User: The target is ferredoxin from Rhodopirellula sp.

Target sequence: MIRLLAKGHFHELIRFPEPKREENNVAERGLKQARQKLKKSKLAEKGRLILMCNDRREAGCASVQQMTQSWKYLKQRLREEGLSQSGGTARLGLQCCGVCKAGPIVMIVPDGVWYGRCTPEVLERIIQEHLIGGNIVEEFVIGEQCFSPVPDSDSTT

Starting binder: MSKREKFLVIFPYKDGDEIRALIVEIEFSEDDPDEIILNPYEPEPAKPVLDSDGEEVYEVTFQGTTYYVKPEEDETFQLIKEVLKILLQ

Predicted structure:
Amino acid sequence: MIRLLAKGHFHELIRFPEPKREENNVAERGLKQARQKLKKSKLAEKGRLILMCNDRREAGCASVQQMTQSWKYLKQRLREEGLSQSGGTARLGLQCCGVCKAGPIVMIVPDGVWYGRCTPEVLERIIQEHLIGGNIVEEFVIGEQCFSPVPDSDSTT
Amino acid sequence: MSKREKFLVIFPYKDGDEIRALIVEIEFSEDDPDEIILNPYEPEPAKPVLDSDGEEVYEVTFQGTTYYVKPEEDETFQLIKEVLKILLQ
């Protein structure tokens, strides 16, 4: 019995990772392509992110028509208000699994505020009062969540 | 109908003493480069193994298919990972 199991020779002789398969090649190519598209979108360069339900195939937290309408309205209004520029706000869609209610649902990152019933009318209030005015639209809040700490919390006097 | 591309992406991560995988299908639109849709799945266990070069990779089985993935440390995905962790709790 060899007591050298920690040596690399034993591992290399007994444990071979499976050779590349077509599924692995697809996953590796998918990662690279997703990275390229995310870099083009400049998602990481935004200061704020709006997560919105946008399941185009099934009614979940709202009808497909309503989710599509709100998604498009948000895009247009962020652009018109000059909020979609560098350092501004990006949309990020979520495919709903059918468990949500009171939709369309929106979550603002890093603010940590969840909004429900986000029709174009409610989104406009969120844009004007929250994104521009800095005030949470309390009537439509359905949840709050602490997001990652910001560096300025270290300078509390 | 606009043309849409979907990519399966698997992120190994440590959850306490366990190693798990965040699994997401990321959907892009050719007509609107700012349209990014996430379809997250339940996390799966991840198992560290050695590849033929002796480098550590993670074995993840998802929907009956086995994938071998490396940790992704590119900051491009950091926001996506944080969103996924929030959503999947």

Advisor: All structures and binding outcomes here are computed predictions, not laboratory measurements.

User: The first trial is I36Y. True or false: the variant is predicted to bind less well than the starting design.

Advisor: True, it is predicted to bind less well. Ile36, in the binder's third strand, touches target Leu38 and Leu92 and pairs its backbone with Gly93. Tyrosine keeps all this and adds a hydrogen bond to target Ser41, but binder Glu72 loses contact with target Leu31. The larger ring may disturb the fit, so the starting design remains the current lead.

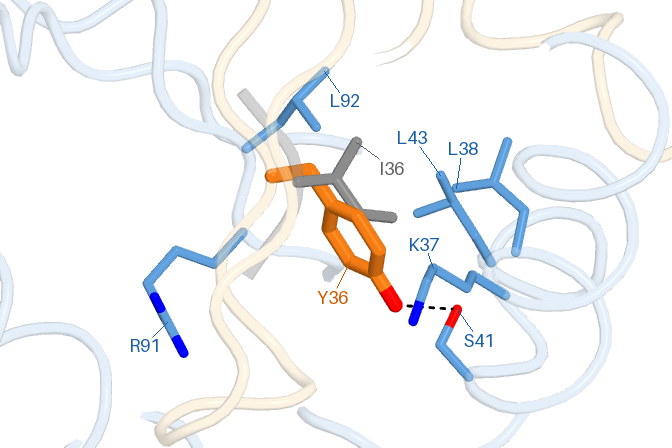
I36Y, with the old side chain in gray, the new in orange, and target residues including Leu38, Ser41 and Leu92 in blue. Dashes in these pictures mark polar contacts in a single prediction; the description keeps to bonds found in a majority of the models.

User: How does E42P fare against the current lead?

Advisor: About equally, in the prediction. Neither glutamate nor proline makes lasting contact with the target from this binder loop, which may explain the tolerance. The lead is unchanged.

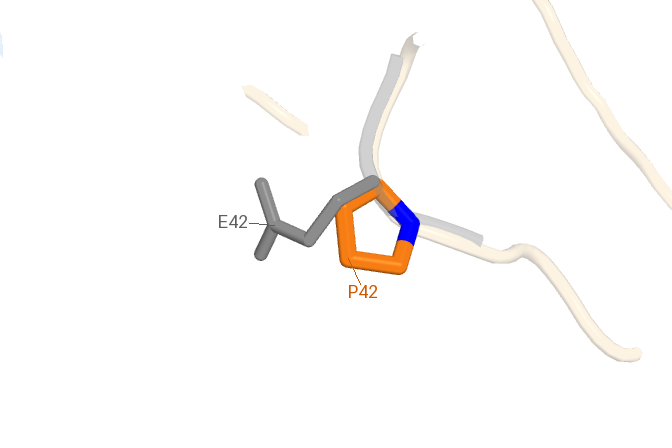
E42P, with no target residue near enough to be drawn.

User: Is it correct that E5K/L38F/I86T outperforms the current lead?

Advisor: Incorrect; it is predicted to underperform. In the binder's first strand, Lys5 gives up the salt bridge Glu5 makes with target Lys37. In the third, Phe38 keeps the backbone pairing but loses target Leu94. In the helix, residue 86 trades target Phe147 for Gln145. Any of these could contribute, and none is kept.

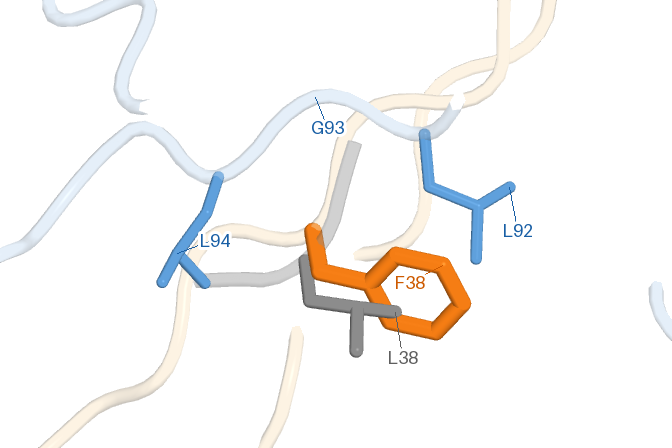
L38F beside target Leu92, Gly93 and Leu94.

User: Should L87I bind worse than the current lead?

Advisor: No, it is expected to bind about the same. Leu87, in the binder's helix, meets target Leu94 and Trp114, while isoleucine reaches only Leu94. Binder Leu38 loses contact with Leu94 as binder Pro40 gains it, so the changes may balance. Leu87 stays.

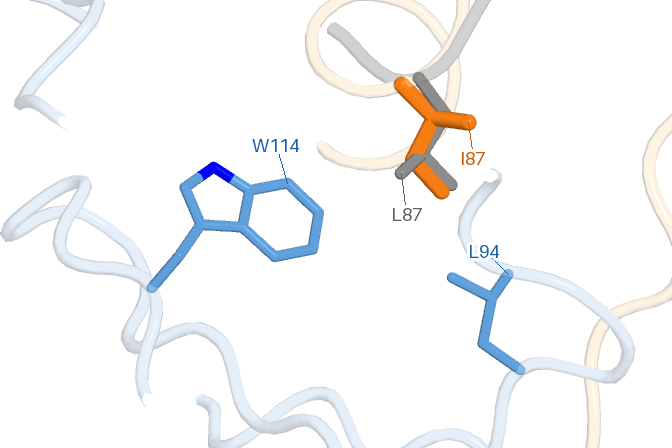
L87I near target Leu94 and Trp114.

User: Is L79K a weaker or stronger partner for the target?

Advisor: Much stronger, the prediction suggests. Leu79, in the binder's helix, touches only target Leu49. Lysine also lies against target Leu43 and Lys46 and hydrogen-bonds to the Lys46 backbone. Its long carbon chain probably supplies hydrophobic contact while its amine finds a backbone oxygen. The binder shifts too, and its Glu35 gains a salt bridge with target Arg91. This becomes the current lead.

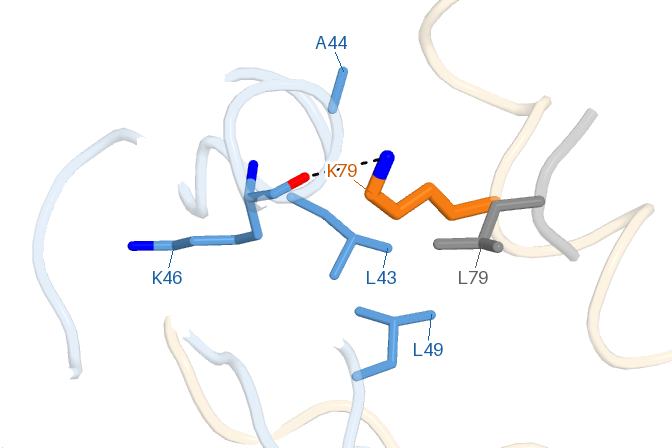
L79K among target Leu43, Ala44, Lys46 and Leu49.

User: True or false: with I37Y/L38Q/V83I, the binder no longer binds as well as the current lead.

Advisor: True, predicted binding is far worse. In the lead, binder Ile37 and Leu38 lie along the target strand around Gly93, and Val83 in the helix touches target Leu51. The variant has no reliably modelled placement, so its contacts cannot be read. A polar glutamine might suit target Leu92 and Leu94 poorly, but no replacement can be singled out. The set is dropped.

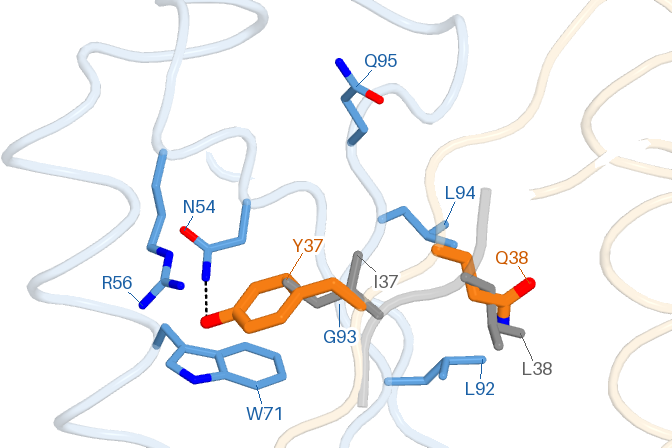
I37Y and L38Q, with target residues including Leu92, Gly93, Leu94 and Gln95.

User: How does F77L compare with the current lead?

Advisor: It fares worse in the model. Phe77, in the binder's helix, spans Leu31, Ala34, Arg35 and Leu38 on a target helix. Leucine reaches only Arg35 and Leu38, the binder shifts, and its Asp74 loses a salt bridge with Arg35. The broad ring seems to cover a surface that leucine cannot, so Phe77 stays.

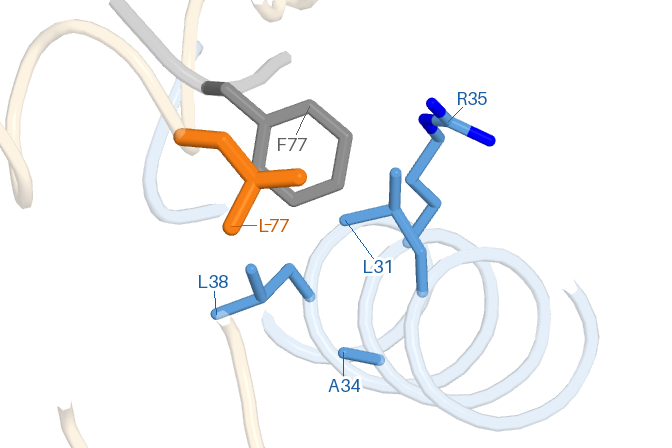
F77L facing target Leu31, Ala34, Arg35 and Leu38.

User: Is it correct to say that I26M/D34E/E35D outperforms the current lead?

Advisor: Correct; it is predicted to outperform it. In the binder's second strand, Met26 reaches target Leu38, whereas isoleucine has no stable contact. Binder Ile80 also meets that leucine as the pose shifts. Loop residue Glu34 only grazes the target, as aspartate does. Binder Asp35 retains the salt bridge with target Arg56 and the contact with Trp71, but loses Arg91. Better burial of target Leu38 is plausible, though the credit cannot be divided. All three replacements join the current lead.

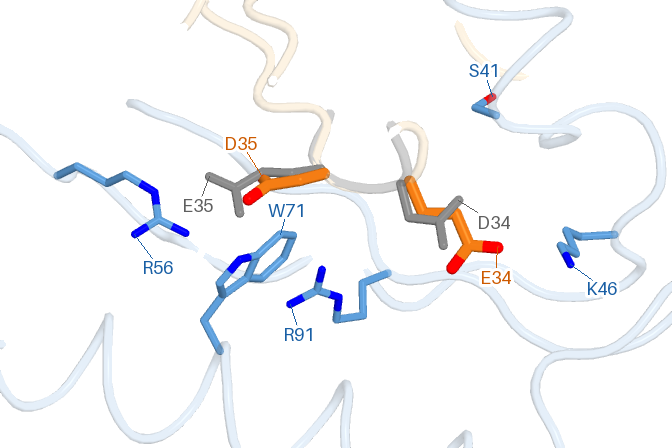
E35D and D34E near target Ser41, Lys46, Arg56, Trp71 and Arg91.

User: Should F7I/P71E/F77L bind worse than the current lead?

Advisor: Yes, worse by prediction. Ile7, in the binder's first strand, keeps phenylalanine's contacts with target Gly30, Gln33 and Lys37 and adds Ala34. Binder loop position 71 stays clear of the target. Binder Leu77 again loses target Leu31 and Ala34, making it the likeliest cause given its earlier result alone. Nothing is carried forward.

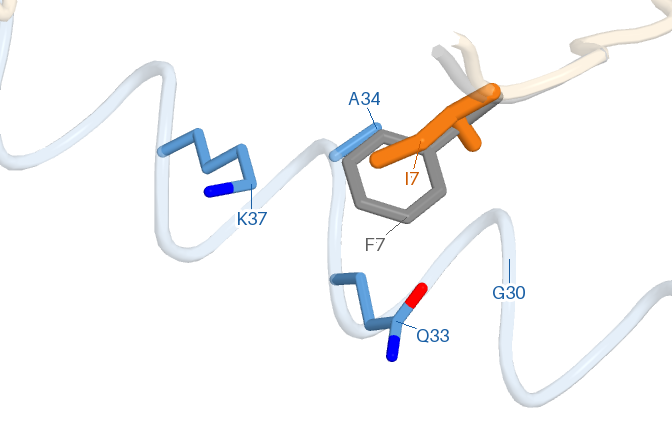
F7I beside target Gly30, Gln33, Ala34 and Lys37.

User: Does L38T/K79Q/I86M make a weaker or stronger partner?

Advisor: A far weaker one, according to the model. Binder Thr38 adds a hydrogen bond to the backbone of target Gly93 but loses Leu94. Binder Gln79 merely brushes target Ala44, giving up lysine's packing and its bonds to the Ala44 and Lys46 backbone. Binder Met86 still touches target Phe147. The losses at 38 and 79 are the natural suspects, and the lead stands.

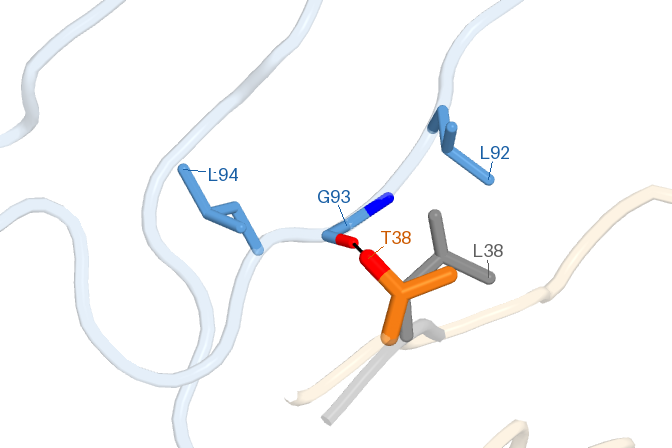
L38T next to target Leu92, Gly93 and Leu94.

User: True or false: with K79L, the binder no longer binds as well as the current lead.

Advisor: True, it is expected to bind less well. Restoring the binder's original leucine leaves only the contact with target Leu49. A leucine side chain cannot donate hydrogen bonds to the target's Ala44 and Lys46 backbone, which supports the idea that lysine's reach and amine matter here. Lys79 stays.

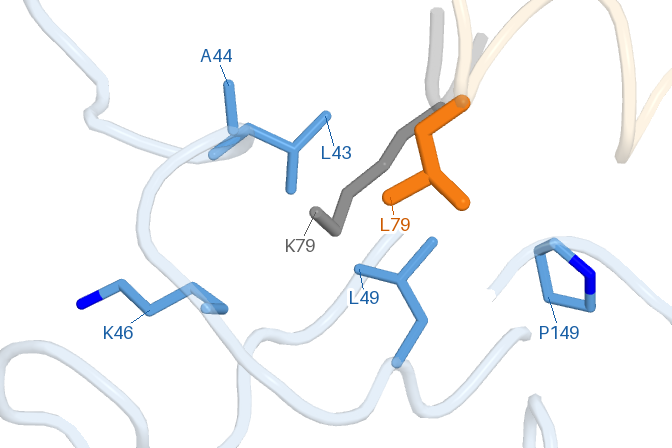
K79L with target Leu43, Ala44, Lys46, Leu49 and Pro149.

User: How does K81M fare against the current lead?

Advisor: Far worse, in the prediction. Neither residue at this binder helix position has a persistent target contact, so direct contacts do not explain it. Elsewhere, binder Glu72 loses target Leu31, binder Asp74 its salt bridge with target Arg35, and binder Lys79 its contact with target Leu43. The effect may be indirect, through how the helix sits. Lys81 is retained.

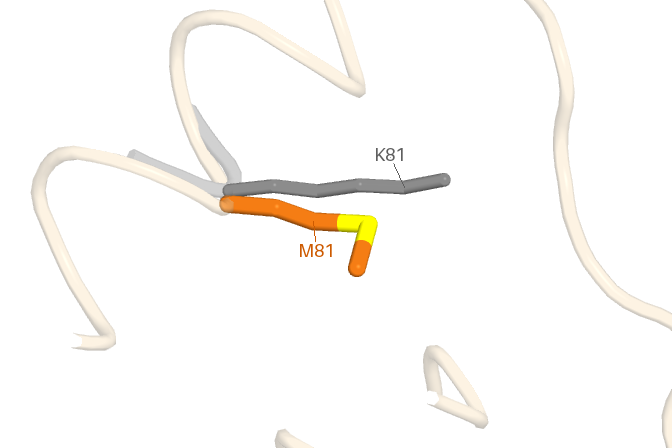
K81M, with no target residue close enough to show.

User: Is it correct that F7Q/I37Y/L38T outperforms the current lead?

Advisor: Incorrect; it is predicted to fall far short. Binder Gln7 hydrogen-bonds to target Gln33 but loses Gly30 and Lys37. Binder Tyr37 adds contact with target Asn54 and a hydrogen bond to Gln95, while binder Thr38 again loses target Leu94. The pose shifts, and the new polar bonds apparently fail to offset the lost packing. None is kept.

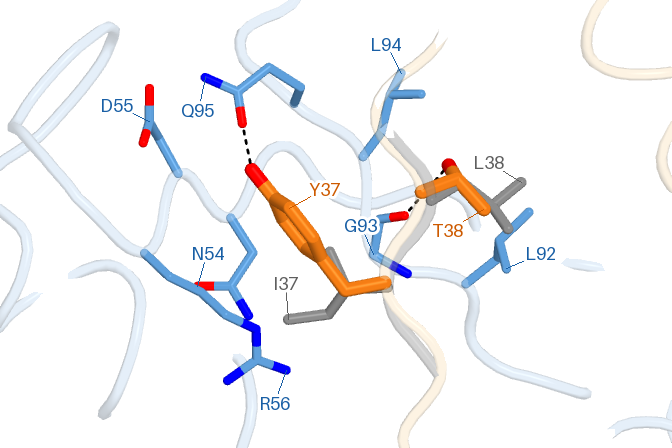
I37Y and L38T, with target residues including Asn54, Gly93, Leu94 and Gln95.

User: Should F77L alone, now in the lead carrying I26M/D34E/E35D, bind worse than that lead?

Advisor: Yes, it is predicted to bind far worse. Binder Leu77 once more misses target Leu31 and Ala34, the pose shifts, and the salt bridge from binder Asp74 to target Arg35 disappears. The need for the ring seems to hold in both backgrounds, so Phe77 remains.

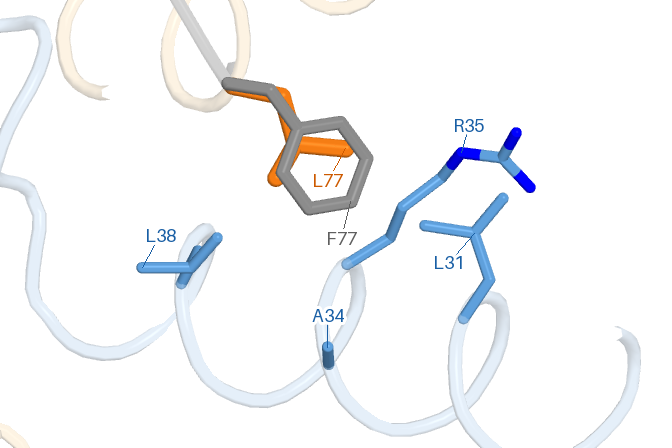
F77L opposite target Leu31, Ala34, Arg35 and Leu38.

User: Is V9P/F28H/E82R a weaker or stronger partner?

Advisor: Much weaker, as modelled. In the binder's second strand, Phe28 rests against target Ala34, Lys37 and Leu38, while the more polar histidine keeps only Lys37. Binder Pro9 touches target Leu31 more than valine does, but proline lacks a backbone NH and may disturb the first strand. Binder helix position 82 stays off the target. The pose shifts, the cause is not isolated, and the set is dropped.

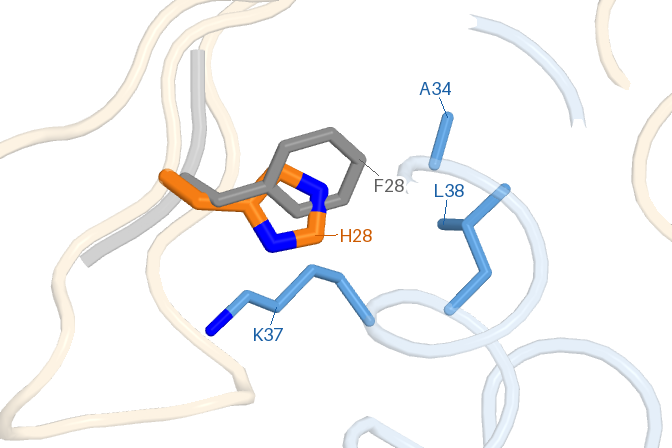
F28H near target Ala34, Lys37 and Leu38.

User: True or false: with Y67D/E82S/I86L, the binder no longer binds as well as the current lead.

Advisor: False; it is predicted to bind about as well. In the binder's sixth strand, Asp67 trades tyrosine's contact with target Ala27 for a salt bridge with Arg29. Binder Leu86 adds target Met107 and Gln145 to Phe147, and binder Ser82 makes no lasting contact. The pose shifts, and binder Leu8 pairs with the target backbone at Glu28 and Gly30. These contacts bring no clear gain, so the lead is unchanged.

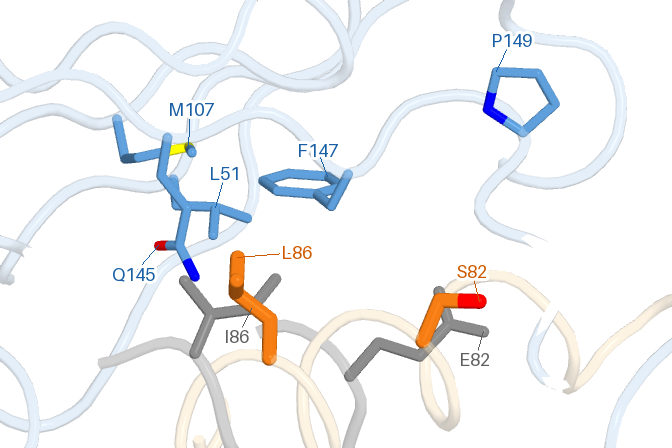
I86L and E82S, with target residues including Met107, Gln145 and Phe147.

User: Briefly, how does E34R/Y67W/Y68D compare with the current lead?

Advisor: Its predicted binding is worse. Binder Arg34 hydrogen-bonds to target Ser84 but brings positive charge close to Lys46. Binder Trp67 keeps target Ala27 and adds Glu22. Binder Asp68 exchanges tyrosine's packing and backbone hydrogen bond with target Asn24 for a salt bridge with Arg21. Repulsion, the loss of Asn24 or the shifted pose could be responsible. The lead stands.

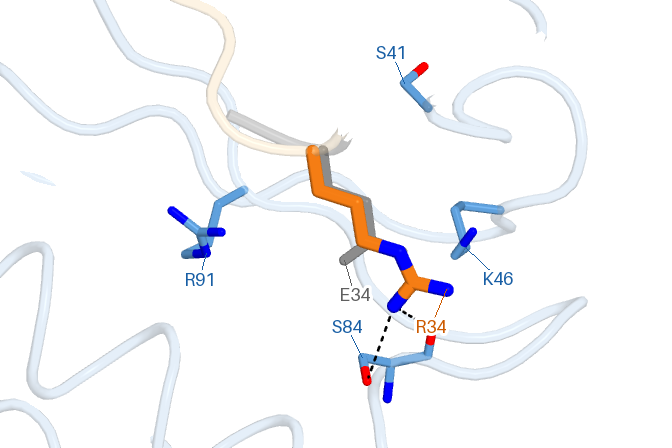
E34R among target Ser41, Lys46, Ser84 and Arg91.

User: Is it correct to say that F28L outperforms the current lead?

Advisor: Incorrect; it is expected to underperform. Binder Leu28 keeps target Ala34 and Lys37 but misses Leu38, as histidine does. Binder Ile80 also loses that leucine, although binder Ile36 gains it. Phenylalanine's large nonpolar ring probably fills this site better, so it stays.

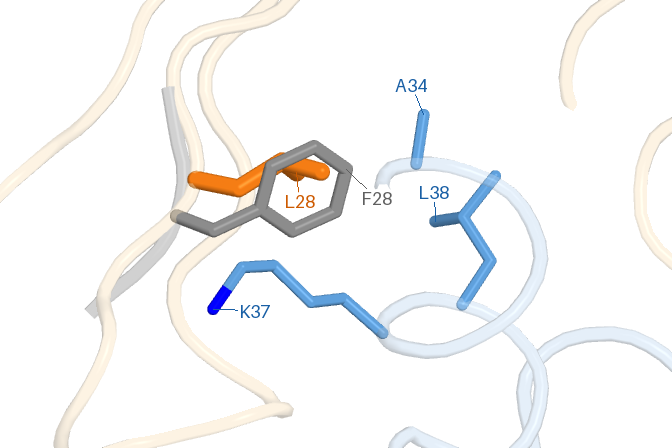
F28L beside target Ala34, Lys37 and Leu38.

User: Which design is best overall, and what does this target want from a binder?

Advisor: The best carries I26M/D34E/E35D/L79K. It is predicted to bind far better than the start, with a confidently modelled interface.

Final binder: MSKREKFLVIFPYKDGDEIRALIVEMEFSEDDPEDIILNPYEPEPAKPVLDSDGEEVYEVTFQGTTYYVKPEEDETFQKIKEVLKILLQ

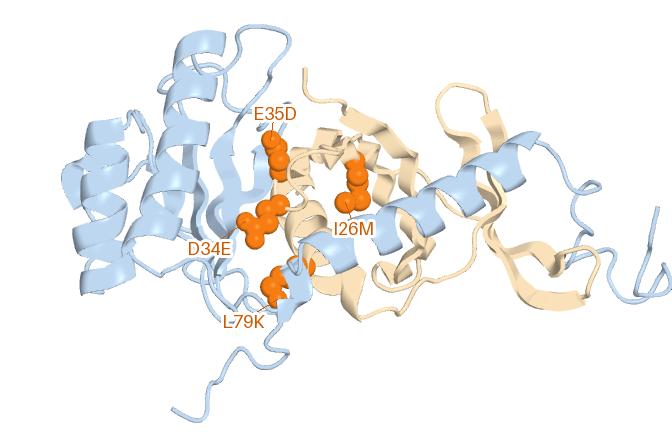
The final complex, with the target in pale blue, the binder in pale orange and side chains that differ from the start as orange spheres.

The predictions favor hydrophobic cover for the target helix from Leu31 to Leu38, with phenylalanine at binder positions 28 and 77 and possibly help from Met26. They also favor lysine at binder position 79, which lies against target Leu43 and Leu49 while bonding to the nearby backbone.

Binder residues 36 to 38 run along the target strand, pairing backbones at Gly93 and Gln95. Isoleucine is preferred to tyrosine at 36. Leucine looks safest at 38, although its alternatives appear only alongside other replacements. Around this core, binder Glu5, Asp32, Asp35, Glu72 and Asp74 meet the target's lysines and arginines, suggesting that these positions should stay acidic. Binder positions 42 and 87 tolerate proline and isoleucine, respectively.

The predictions discourage shrinking Phe28 or Phe77, putting methionine in place of the binder's Lys81 despite its lack of direct contact, and, more tentatively, adding positive charge or trading hydrophobic packing for extra hydrogen bonds at binder positions 5 and 34 or 7 and 38, respectively.